# Designing a minibinder for an arginine-rich phosphodiesterase surface

One arginine on a strand of the target meets both helices of the starting binder, touching aromatic rings and pairing with an acid. The target is an RNA 2',3'-cyclic phosphodiesterase from an unclassified Marinobacter, and the binder has 80 residues.

Target sequence: MRLFIGLALPAEIKQQVLATQHRCSGARWQNANQLHLTLNFIGQVAEDQAPALCNLVSDFSFTPFSLQLAGAGRFGSHALWLGVVPEEPVIQLYLALRHRLEAQGWPTERRRFRPHITVARLGRDSDCSHYLEVQREFRSVLFGVHQVALFASTQGPQGSQYEVIARSEEPMPPF

Starting binder: MEKRKFSELTPEEKAEVRYYKPYYKIYKAAYDLIKEIEKDPSKFTPAQINIIFDLFDKAANAYDILEIEYDLEDLDDEDQ

That arginine is Arg121, in a site it shares with Arg2, Arg28, Phe75 and His78. Every structure and binding verdict here comes from computation, not experiment. Each variant is built on and compared with the incumbent, the best design so far. Substitutions always belong to the binder.

## The rim of the site

Binder Asn61, on helix 2, rests on target Phe41 and hydrogen-bonds through backbone to Arg111. With N61R, predicted binding holds. The arginine keeps those contacts and forms a salt bridge with target Glu109, but repulsion from Arg111 may cancel the benefit.

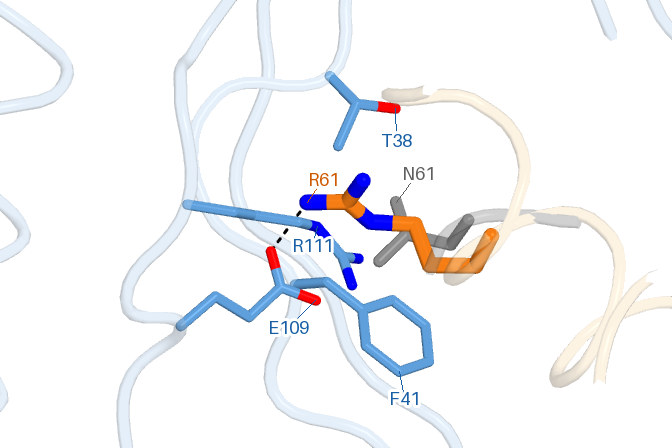
N61R near target Phe41, Glu109 and Arg111, with the old side chain gray, the new one orange and target residues blue. Throughout, dashed lines are the polar contacts of just the one model drawn; the text counts only contacts that most of the models share.

Y31F/F56E/N61H changes Asn61 again, along with Phe56, which lies against target Arg121, and helix 1's Tyr31, which contacts target Arg28 and Arg121 through Gly123 and hydrogen-bonds to the Gly26 and Gly123 backbones. Modelled engagement likely remains steady. In a shifted pose, Glu56 pairs with target Arg28 and His61 bonds to Glu109, while binder positions 27 and 31 lose their hydrogen bonds. Gains and losses may balance.

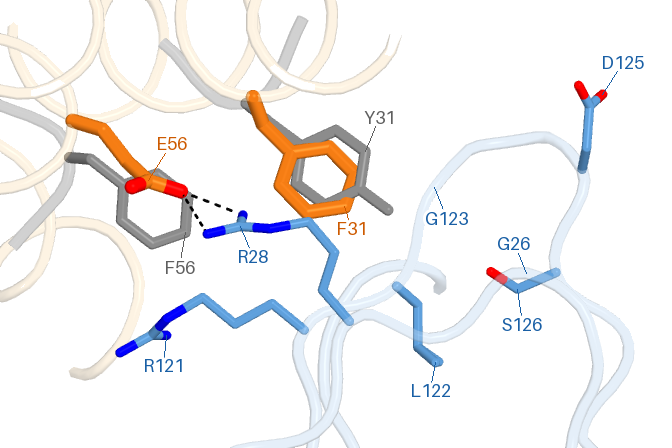
Y31F and F56E with target Gly26, Arg28, Arg121, Leu122 and Gly123.

M1Q/F53W alters terminal Met1, which touches target Arg74, and helix 2's Phe53, which covers target Gln155 and Gly159. The predicted call: no difference. Gln1 makes no lasting contact, and Trp53 covers the same pair without the old backbone bond to target Arg2. The larger ring appears to add little.

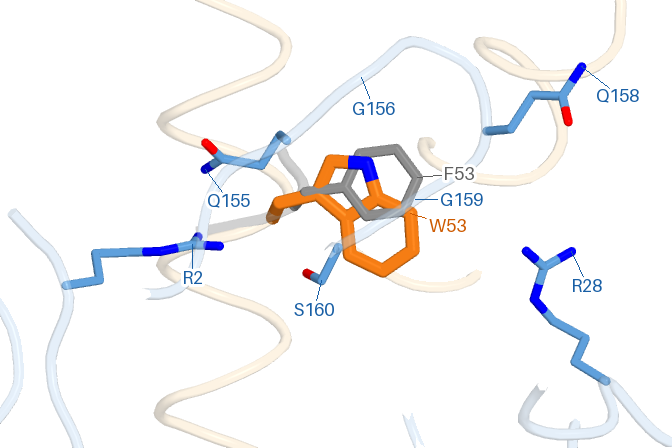
F53W beside target Arg2, Gln155 and Gly159.

## Around Arg121 and the flanking arginines

Ala60, on helix 2, only grazes target Arg121. With A60I, predicted binding worsens. The model finds no dependable placement for the binder, perhaps because a branched side chain crowds this spot.

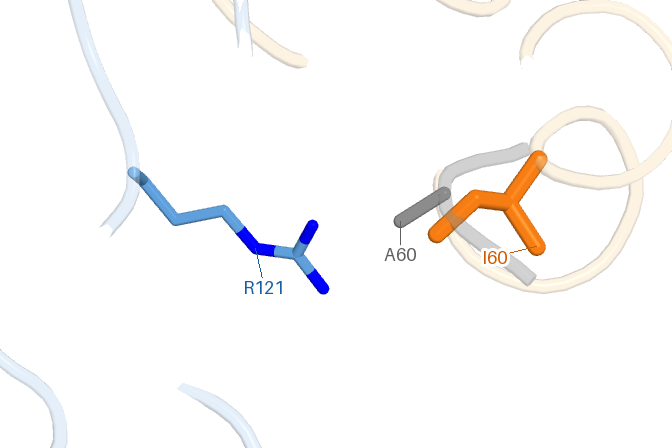
A60I next to target Arg121.

D64N neutralizes a helix 2 acid that lies on target Phe75 and pairs with Arg121. The variant's computed engagement likely fades, and its position becomes uncertain. Asparagine is nearly the same size as aspartate, so the lost charge is the probable cause.

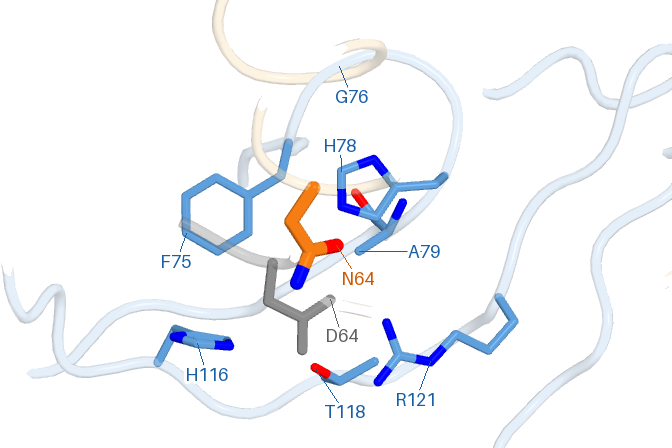
D64N, overlaid on the earlier pose, with target Phe75, His78 and Arg121.

Y31T/I34V/K58I replaces Tyr31 in its niche beside target Arg121, Ile34 at the fringe of target Arg28, and Lys58 on target Phe41. The modelled call: worse. No reliable complex emerges. Losing the ring at 31 could matter, but the substitutions cannot be separated.

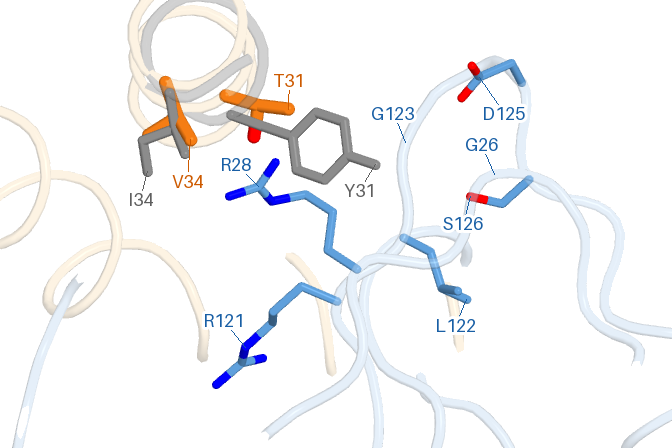
Y31T and I34V, overlaid on the earlier pose, near target Arg28, Arg121 and Gly123.

Binder Glu69 packs against target Arg74 and Gly76 and forms a salt bridge with the former. With E69D, binding is expected to hold. The shorter acid gives up the packing but keeps the bridge, suggesting the packing is dispensable.

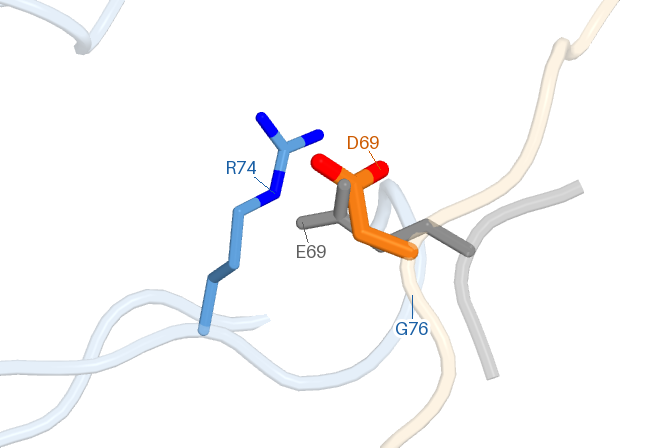
E69D with target Arg74 and Gly76.

Y31M/D57L exchanges the same tyrosine and helix 2's Asp57, the partner of target Arg2. Predicted engagement likely weakens, leaving no trustworthy pose. Methionine lacks a flat ring and leucine lacks a charge; either could be responsible.

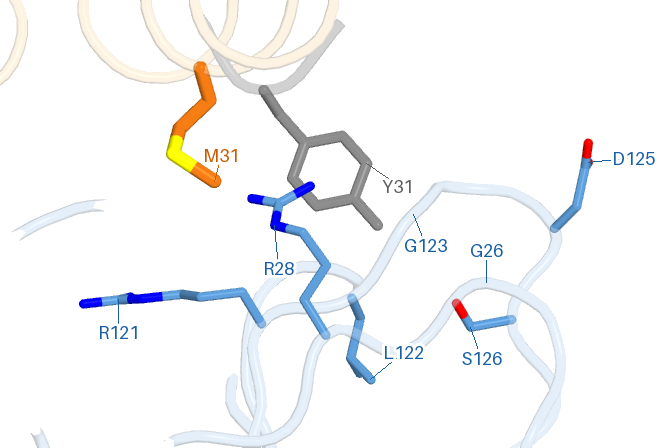
Y31M among target Gly26, Arg28, Arg121, Leu122 and Gly123.

Y20W/D57S changes that aspartate together with helix 1's Tyr20, which has no persistent target contact. The computed call: worse, with the placement unresolved. Both variants lacking Asp57 lose ground, which implicates its salt bridge, though neither tests it alone.

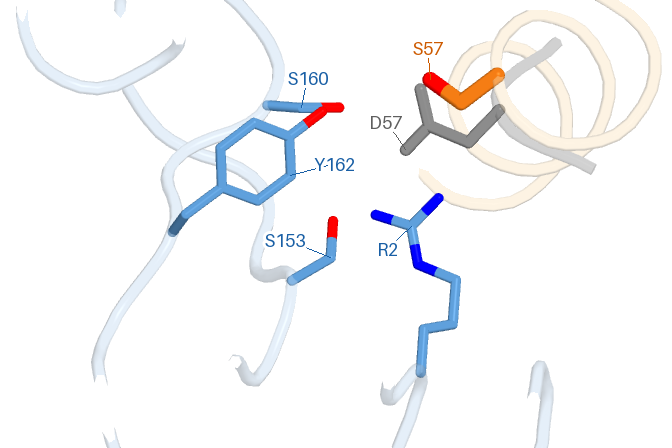
D57S, overlaid on the earlier pose, near target Arg2, Ser153, Ser160 and Tyr162.

A60S/I68N makes two helix 2 residues polar: Ala60, which brushes target Arg121, and Ile68, which brushes target Gly76. Predicted binding worsens, and the model cannot settle on a complex. Such faint contacts do not explain the result.

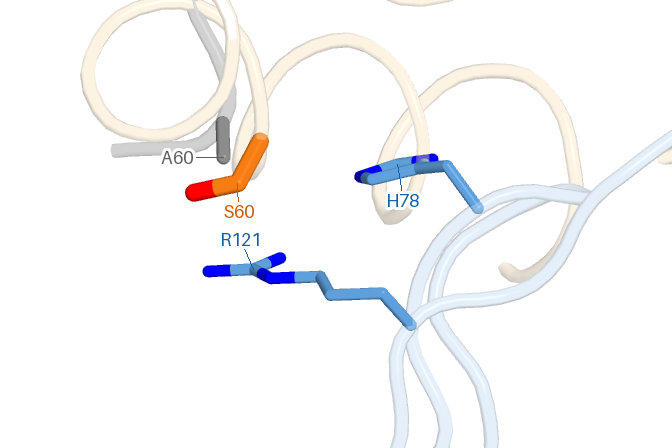
A60S, overlaid on the earlier pose, with target His78 and Arg121.

L66I alters a helix 2 residue whose backbone hydrogen-bonds to that of target Gly76. Modelled engagement likely stays level. The bond survives, as suits a contact that does not use the side chain. The starting design is still the incumbent.

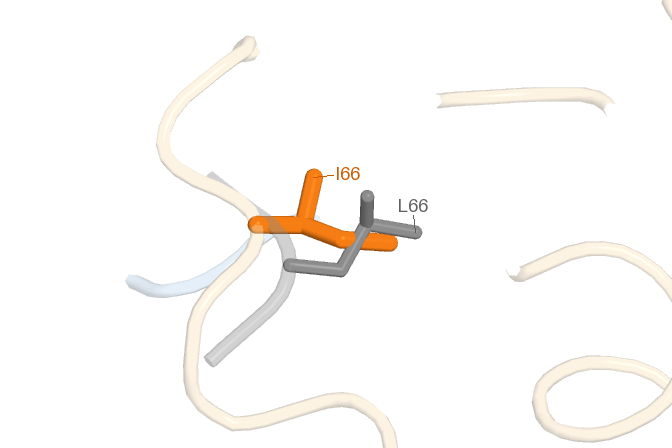
L66I, with no target residue close enough to draw.

## The Arg28 side and the chain ends

F56E, now alone, replaces the ring lying against target Arg121. The predicted call: better. The pose shifts, Glu56 forms a salt bridge with target Arg28, and binder Ile68 settles on target Phe75. An acid plausibly suits this space between arginines, and the accompanying substitutions may have masked that earlier. This variant becomes the incumbent.

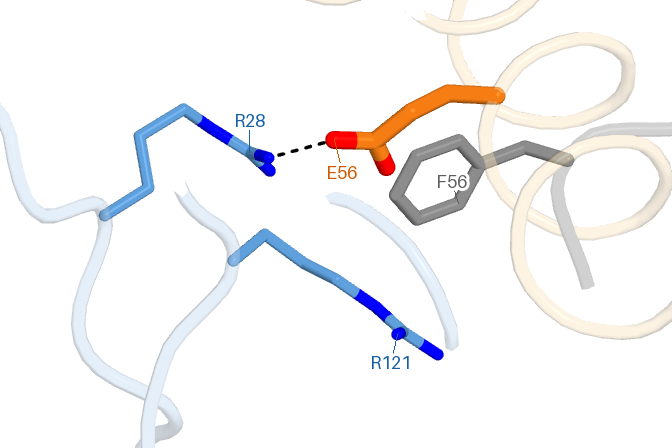
F56E with target Arg28 and Arg121.

In the new pose, binder Met1 skims target Arg112, and Glu78 in the binder's tail pairs with target Arg124. With M1L/E78S, predicted binding worsens. Neither replacement keeps a stable contact, and binder Glu38 loses target Arg28. The missing salt bridges may account for the decline.

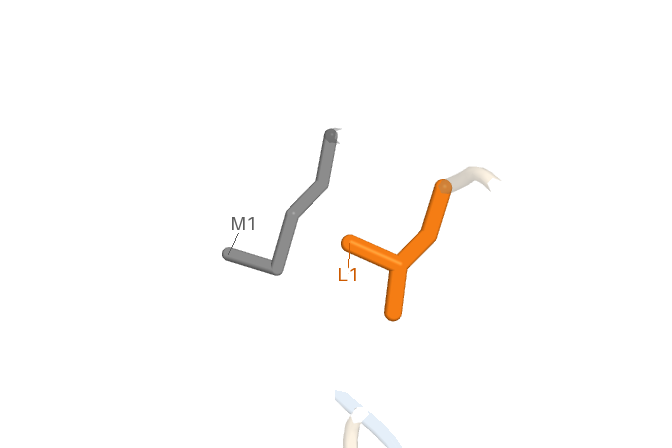
M1L, with the old binder overlaid on the new pose and no target residue close enough to draw.

E16R/E38R/E67G removes three acids. Glu16 and Glu38 on helix 1 pair with target Arg111 and Arg28 respectively, while Glu67 touches target Phe75 and bonds to the Gly76 backbone. Computed engagement likely remains steady. Arg16 loses contact, Arg38 lies against the like-charged target Arg28, and Gly67 scarcely reaches target Arg114. A new bridge from binder Asp54 to target Arg2 may compensate.

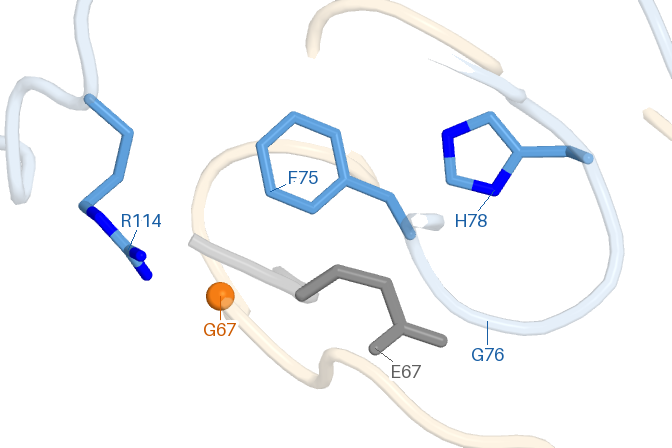
E67G near target Phe75, Gly76, His78 and Arg114.

E38R by itself reverses the charge that pairs with target Arg28. The modelled call: far worse, with no credible pose. Repulsion is a tempting explanation, but the preceding variant tolerates the same substitution. Its cost seems to depend on context in a way the contacts do not explain.

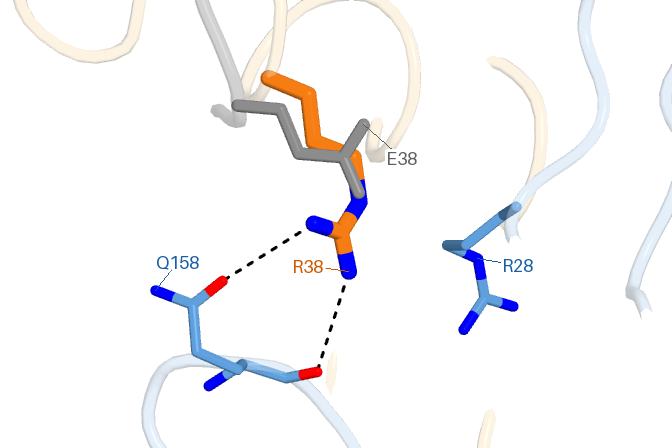
E38R with target Arg28 and Gln158.

## The His78 patch and its neighbors

Y24M/D64E changes helix 1's Tyr24, which hydrogen-bonds to target Ser77, and Asp64, which now engages target Phe75, His78 and Arg121. Predicted binding improves greatly. Met24 lies against target His78, and Glu64 keeps the aspartate's interactions while also packing on that histidine. Unlike asparagine, glutamate preserves the charge, and it reaches farther. Closer enclosure of His78 may explain the gain, though the credit cannot be divided. Both substitutions join the incumbent.

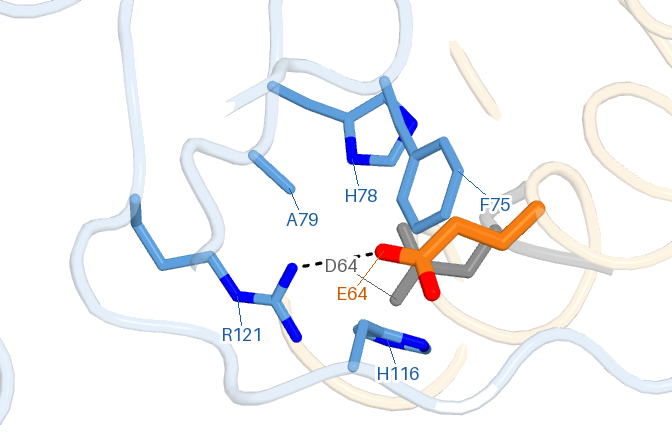
D64E with target Phe75, His78, His116 and Arg121.

K28H/Y31F/K58D replaces Lys28 and Lys58, which sit near target Arg124 and Arg2 respectively, and Tyr31, still hydrogen-bonded to the target backbone. The variant's predicted engagement likely intensifies. His28 bonds to target Ser77 and packs against Gly123 and Arg124. Phe31 fills the tyrosine's niche without hydrogen bonds, and Asp58 pairs with target Arg2. Relief of charge repulsion is a reasonable inference, although no substitution is isolated. All three are kept.

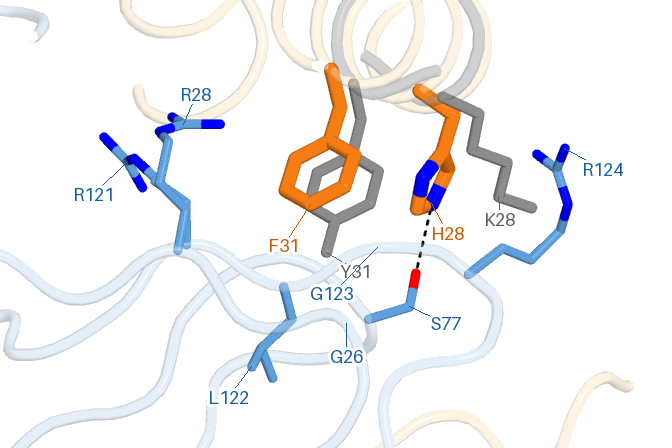
Y31F and K28H with target Arg28, Ser77, Arg121, Gly123 and Arg124.

## The whole interface

The best design carries Y24M/K28H/Y31F/F56E/K58D/D64E. It is predicted to bind far better than the starting design, with a confidently modelled interface.

Final binder: MEKRKFSELTPEEKAEVRYYKPYMKIYHAAFDLIKEIEKDPSKFTPAQINIIFDLEDDAANAYEILEIEYDLEDLDDEDQ

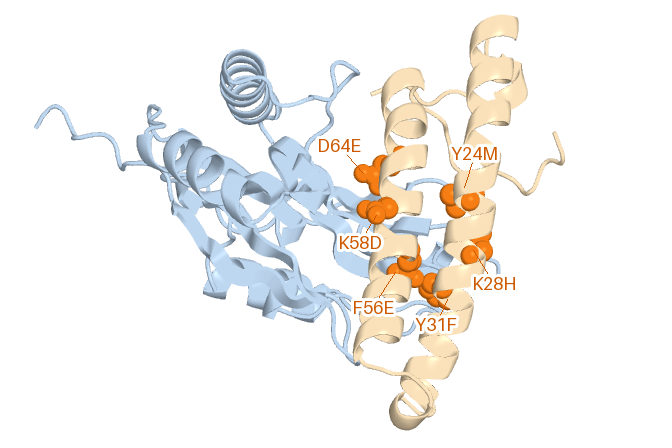
The final complex, with the target pale blue, the binder pale orange and side chains that differ from the start as orange spheres.

The predictions favor an acidic face on binder helix 2. Glu56 meets target Arg28, and Asp54, Asp57 and Asp58 gather around target Arg2, with Asp57 also reaching Arg121. Binder position 64 favors an acid, which in the final design is a glutamate lying on target Phe75 and His78.

They also favor packing among those charges. Binder Met24 and Tyr27 cover target His78, His28 meets target Ser77, and an aromatic ring at 31 lies against target Arg121 with no apparent need for a hydroxyl. Binder Phe53 covers target Gln155, while position 60 does best as alanine among the residues tried.

The models argue against a bulky branched residue at binder position 60 and against neutralizing 64. More tentatively, they discourage removing the ring at 31 or the acid at 57, and placing positive side chains beside target Arg2, Arg28 or Arg124.